# Designing a minibinder for an ABC-type polar-amino-acid transporter

The target is an ABC-type polar-amino-acid transporter.

Target sequence: MPNTLMVEAHQVWKSFGRLEVLKGIDLAVPAGSVTCIIGPSGSGKSTLLRCVNHLEKITAGRLYVDGELIGYREKDGKLYEISEKEAARQRTDIGMVFQSFNLFPHRTVLENIMEAPIQVKGVSAEAARTRAMDLLEQVGLAHKAEAFPAQLSGGQQQRVAIARAVAMEPKLMLFDEPTSALDPELVGEVLNVMKSLAAEGMTMLVVTHEIGFAREVADEVVFMDRGTIIESGSPAQILDNPQHERTQAFLSTLLT

Starting binder sequence: RVTIADYEEALDTYDRLYERLIELTKLRKESPSPEVEREYQEVIEQLKEQEKFIEEIERELLQ

Every structure here, like every gain, loss or tie in binding, is computed rather than measured.

## 1. K48R

Binder K48, on helix 2, only grazes target T253 and T256. Can K48R be expected to benefit binding?

No, it is predicted to be inconsequential, and the starting binder remains the incumbent, the best design so far. Arginine merely brushes T253, so this exchange of positive side chains seems to add little.

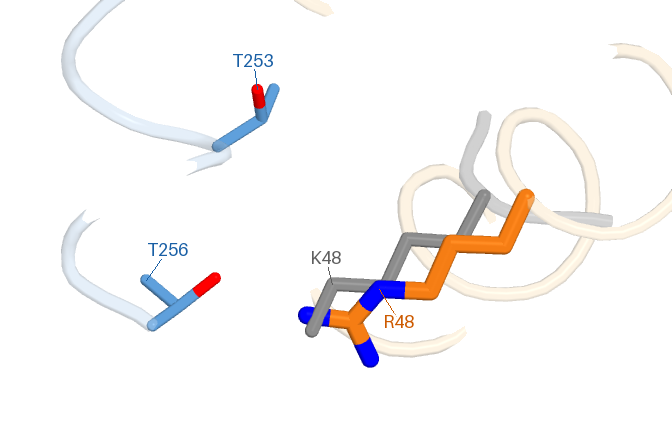
K48R beside target T253 and T256, with the old side chain gray, the new one orange and target residues blue. Throughout, dashed lines are the polar contacts of just the one model drawn; the discussion ignores those that don't recur across predictions.

## 2. I4L

Binder I4, early in helix 1, rests against target R18 and L19. Does the I4L design bind more tightly or more loosely than the incumbent?

Neither; predicted binding is similar, and I4 stays. Leucine leans on target F16 instead, apparently trading one nonpolar contact for another.

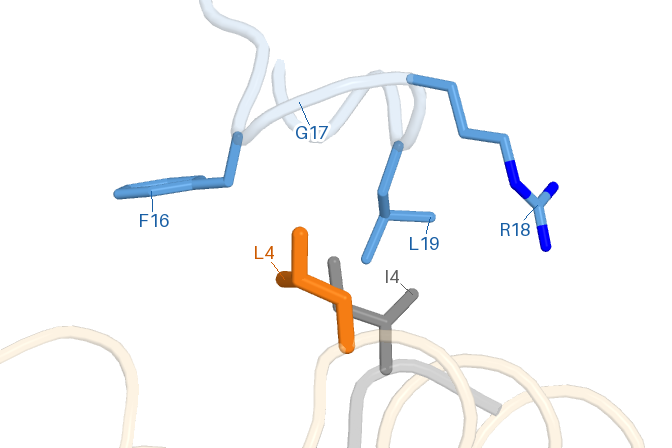
I4L near target F16, R18 and L19.

## 3. I44V and E58L

On binder helix 2, I44 packs against target T253, and E58 hydrogen-bonds to the backbone of target G42. Do I44V and E58L together weaken or strengthen the association?

They weaken the modelled association and are dropped. The shorter valine hardly reaches T253, while leucine cannot form the hydrogen bond and only skims target L19. Binder D15 and Y18 also lose contacts with target R246 and F250, respectively. Either mutation could be responsible.

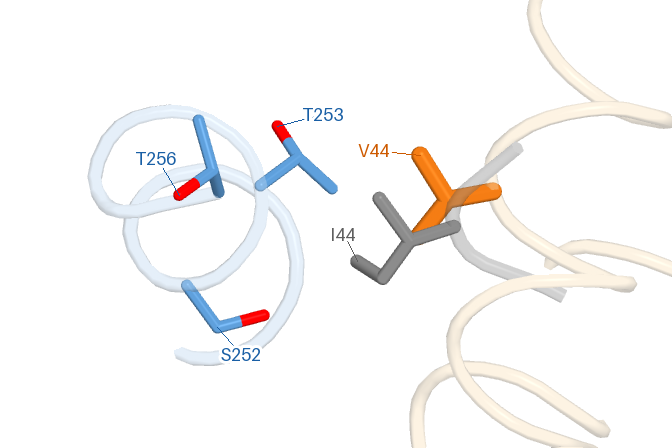
I44V near target S252, T253 and T256.

## 4. I22L

Binder I22, on helix 1, lies against target E245 and R246. Is I22L predicted to strengthen or weaken binding?

It is predicted to weaken it, so I22 stays. Leucine keeps E245 but loses R246, suggesting that the branching of the side chain matters even at equal size.

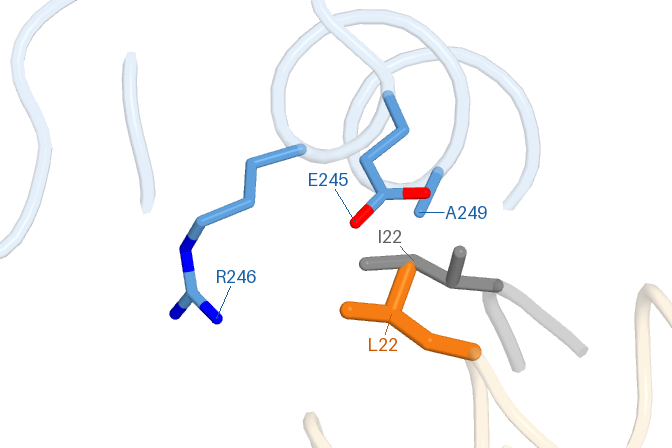
I22L beside target E245, R246 and A249.

## 5. K48Q

Binder K48 has only glancing contact with target T253 and T256. Can removing its charge through K48Q be regarded as beneficial?

No, predicted binding hardly moves, and the incumbent stands. Glutamine grazes the same residues, so the lysine's charge probably contributes little.

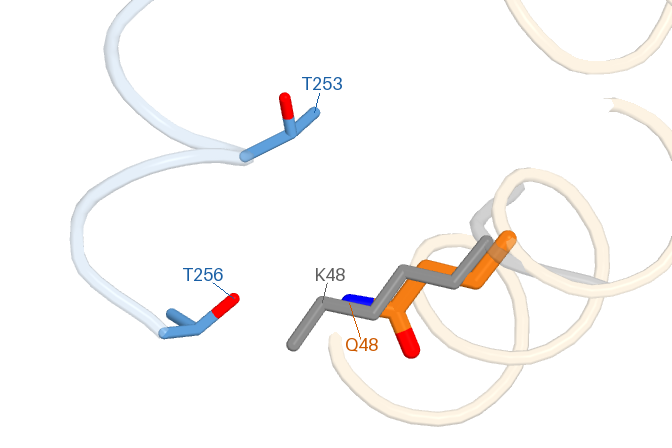
K48Q beside target T253 and T256.

## 6. E55K and E58Y

On binder helix 2, E55 hydrogen-bonds to target S41, and E58 to the backbone of target G42. Does a design with E55K and E58Y bind more tightly or more loosely?

More loosely, the prediction says, and neither is kept. Lysine forms a salt bridge with target E177, while tyrosine packs against target F16 and hydrogen-bonds to T47. These gains may not repay the hydrogen bonds lost at the target's S41–G42 loop.

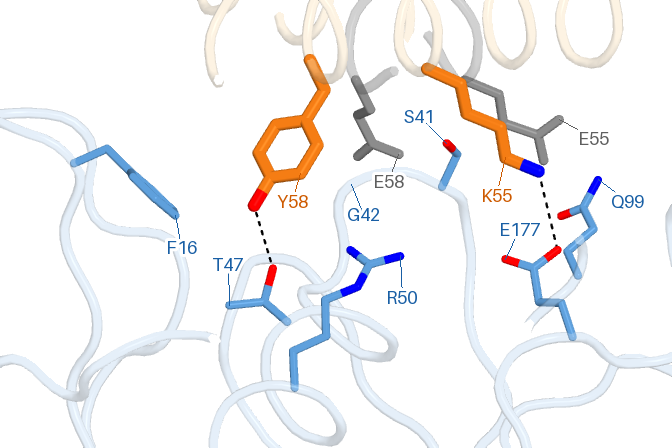
E55K and E58Y among target F16, S41, G42, T47 and E177.

## 7. L62M

Binder L62, at the end of helix 2, sits against target F16. Does L62M weaken or strengthen the association?

It does neither in the model, so L62 stays. Methionine leaves F16 for faint contacts with target T47, R50 and E56, while binder Y40 gains a hydrogen bond to the backbone of target S252. These shifts may roughly cancel.

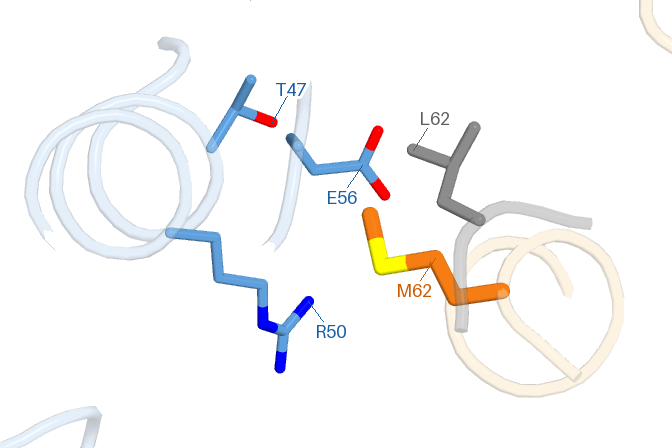
L62M near target T47, R50 and E56, with the old binder laid onto the new pose.

## 8. T25I

Binder T25, on helix 1, scarcely reaches target S252. Is T25I predicted to strengthen or weaken binding?

It is predicted to strengthen it, and this design becomes the incumbent. Isoleucine settles against target A249, whose methyl group plausibly suits a nonpolar neighbor. Elsewhere, binder L11 gains packing against target G42, while binder L21 eases off A249.

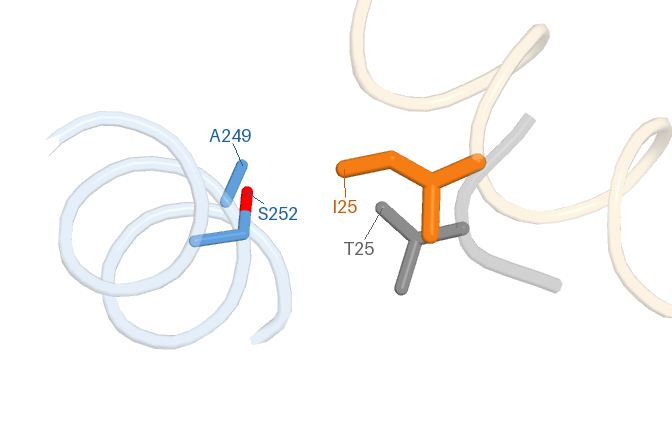
T25I beside target A249 and S252.

## 9. L21F and E55V

In the incumbent, L21 on helix 1 lightly touches target A249 and T253, and binder E55 now only grazes target S41. Can L21F with E55V be regarded as beneficial?

No, the pair is predicted to be highly detrimental and is discarded. Phenylalanine packs against A249 and T253, and valine still grazes S41, but binder I44 loses its hold on T253. The ring may crowd its neighbors, though valine's share is unknown.

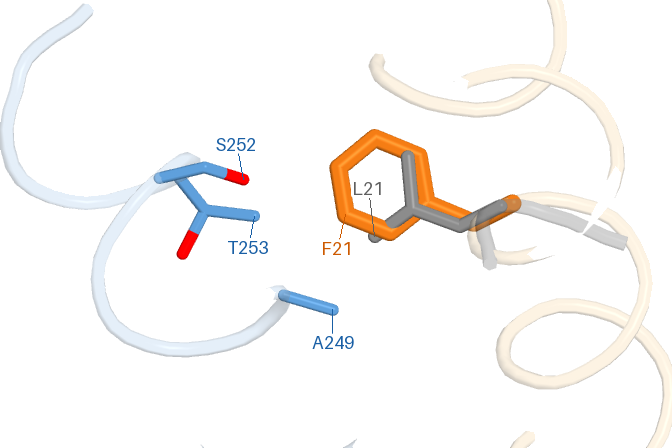
L21F near target A249, S252 and T253.

## 10. Y18R and E55H

Binder Y18, on helix 1, hydrogen-bonds to the backbone of target R246 and F250 and packs against both, plus A249. Binder E55 brushes target S41. Do Y18R and E55H make binding tighter or looser?

Far tighter, by prediction, and both enter the incumbent. Arginine forms a salt bridge with target D225 and still packs against A249 and R246, despite the latter's like charge. Histidine only brushes S41. Binder L11 and D12 gain packing and a salt bridge, respectively, with target R226, though binder D15 loses its bridge to R246. Removing the ring or rearranging the charge pairs may help, but neither mutation is tested alone.

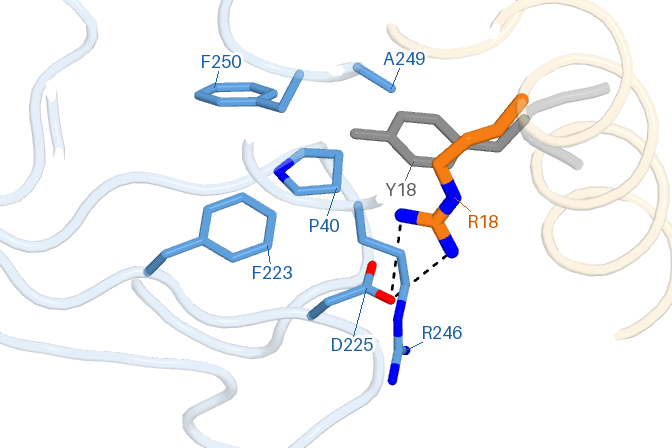
Y18R among target D225, R246, A249 and F250.

## 11. L47A

Binder L47, on helix 2, presses against target T253. Does L47A weaken or strengthen the association?

It greatly weakens the computed association, so L47 stays. Alanine hardly reaches T253, and binder D12 loses its bridge to target R226. Leucine's bulk probably helps seat the binder against the target helix.

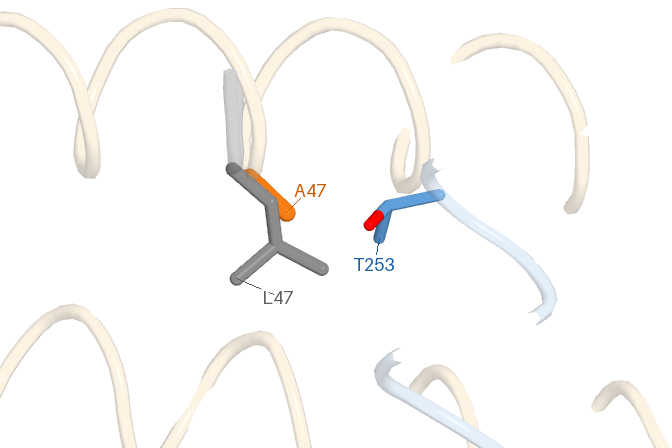
L47A beside target T253.

## 12. R18F and I54M

Binder R18 pairs with target D225 and lies against R246 and A249; binder I54, on helix 2, rests on target S41. Are R18F and I54M predicted to strengthen or weaken binding?

They are predicted to weaken it sharply, and both are dropped. Phenylalanine packs against target R246, A249 and F250, and methionine keeps the S41 contact. The D225 bridge disappears, as do the contacts of binder L11 and D12 with target R226, although bridges to R246 return. A ring may fit poorly here, but methionine could also be responsible.

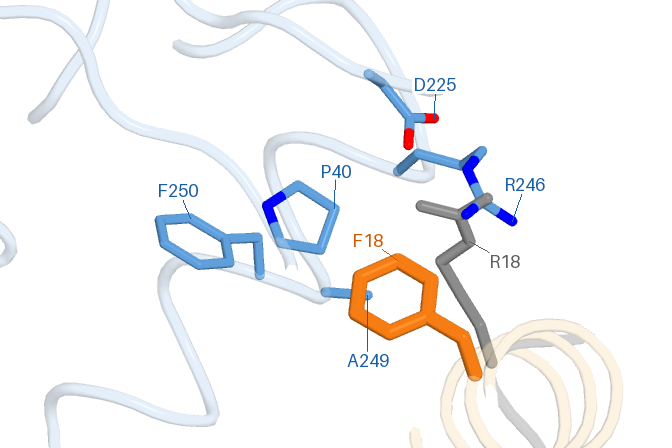
R18F among target D225, R246, A249 and F250.

## 13. L27M

Binder L27, on helix 1, makes no lasting contact with the target. Can L27M be regarded as beneficial?

No, its predicted effect is negligible, and L27 stays. Methionine does not engage the target either, which likely explains the tie.

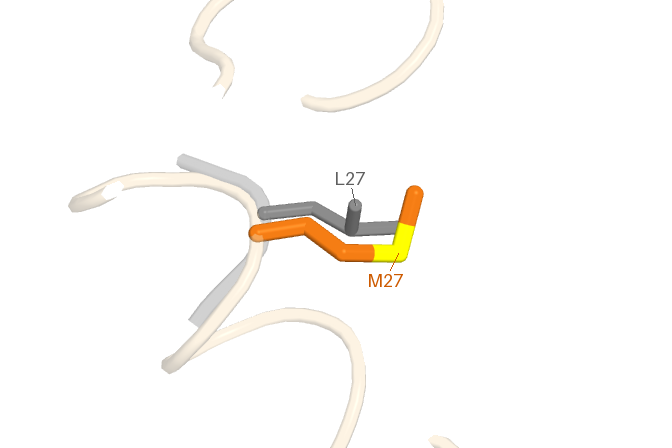
L27M, with no target residue close enough to draw.

## 14. Y7F and D15E

On binder helix 1, Y7 leans on target L19, and D15 forms a salt bridge with target R226. Does a design with Y7F and D15E bind more tightly or more loosely?

Much more loosely in the model, so the incumbent stands. Phenylalanine keeps L19, and glutamate bridges both target R226 and R246. However, R226 loses binder L11 and D12 and now lies near the like charge of binder R18. The longer acid may upset this network, although the missing tyrosine hydroxyl could also matter.

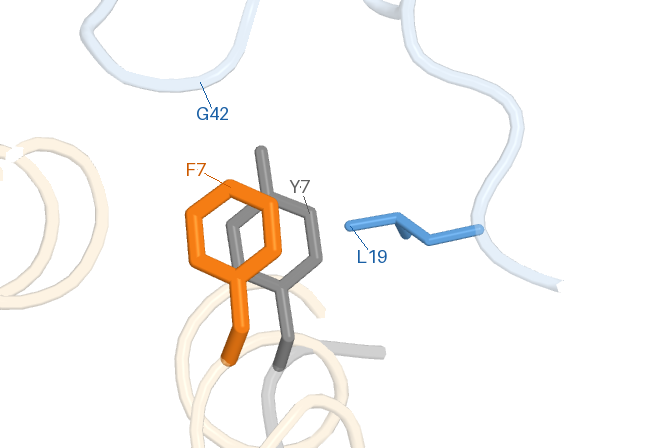
Y7F near target L19 and G42.

## 15. K48R and E51D

Binder K48 skims target T253 and T256. Binder E51, also on helix 2, packs against target P40 and S41 and hydrogen-bonds to S41 through its own backbone. Do K48R and E51D weaken or strengthen the association?

They strengthen the predicted association, and both are kept. Arginine hydrogen-bonds to the T253 backbone. Aspartate gives up P40 but adds hydrogen bonds to the side chain and backbone of S41. Since K48R alone is neutral in the starting binder, the gain may come from the shorter acid or from the combination.

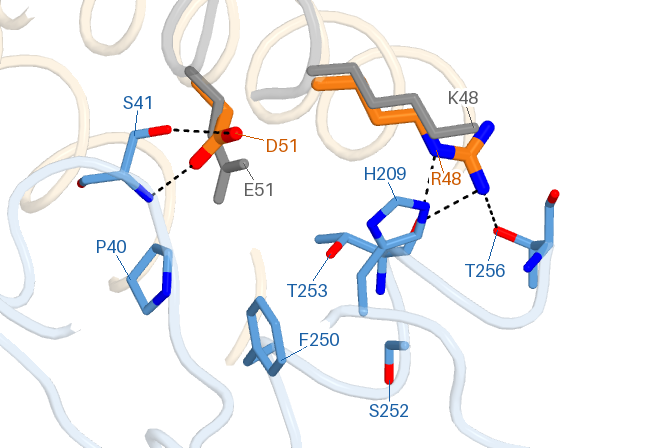
E51D and K48R near target P40, S41, T253 and T256.

## 16. R18I and I54A

Binder R18 bridges to target D225 and packs against R246 and A249, while binder I54 rests on target S41. Are R18I and I54A predicted to strengthen or weaken binding?

Neither; predicted binding stays about the same, and the incumbent remains. Isoleucine keeps the packing without the bridge, and alanine hardly reaches S41. Binder D15 and E19 gain salt bridges with target R246, which may compensate, so the D225 bridge appears dispensable.

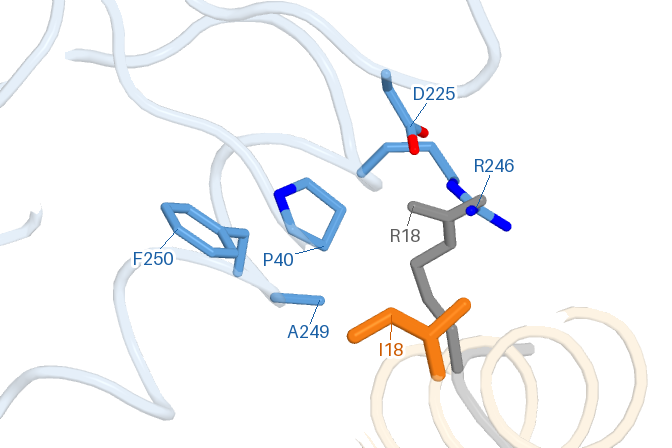
R18I among target D225, R246, A249 and F250.

## What this target wants

The best is design 15, which carries Y18R, T25I, K48R, E51D and E55H. It is predicted to bind far better than the starting binder, with a confidently modelled interface.

Final binder sequence: RVTIADYEEALDTYDRLRERLIELIKLRKESPSPEVEREYQEVIEQLREQDKFIHEIERELLQ

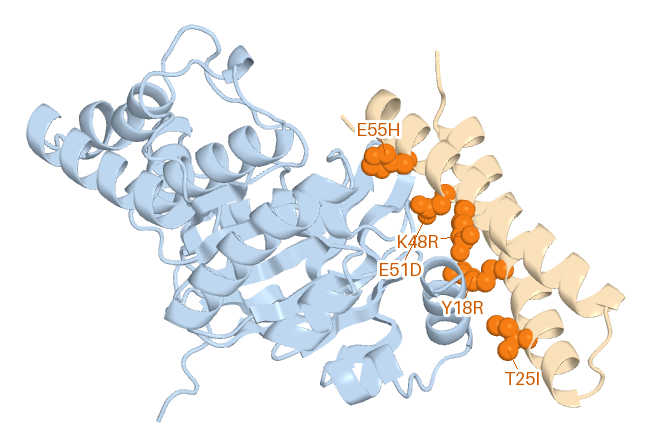
The final complex, with the target pale blue, the binder pale orange and side chains that differ from the start as orange spheres.

Along the target helix from E245 to T253, the predictions favor branched nonpolar side chains: isoleucine at binder positions 22, 25 and probably 44, and leucine at 47. At the target's S41–G42 loop they favor hydrogen-bonding partners, supplied by binder D51 and E58.

Around target R226, the favored arrangement is binder L11 with the short acids D12 and D15. Binder position 18 fares better in designs with arginine or isoleucine than with an aromatic ring, though it never changes alone. Binder I4, Y7 and L62 cover the target's F16–L19 stretch, while binder E8 and K26 form salt bridges with target R18 and E245, respectively.

The predictions argue against shrinking binder L47 or changing the branching of I22. More tentatively, because these mutations come in pairs, they disfavor replacing binder E58, lengthening D15 or putting a ring at position 21. A new contact is worth judging alongside the contacts it displaces.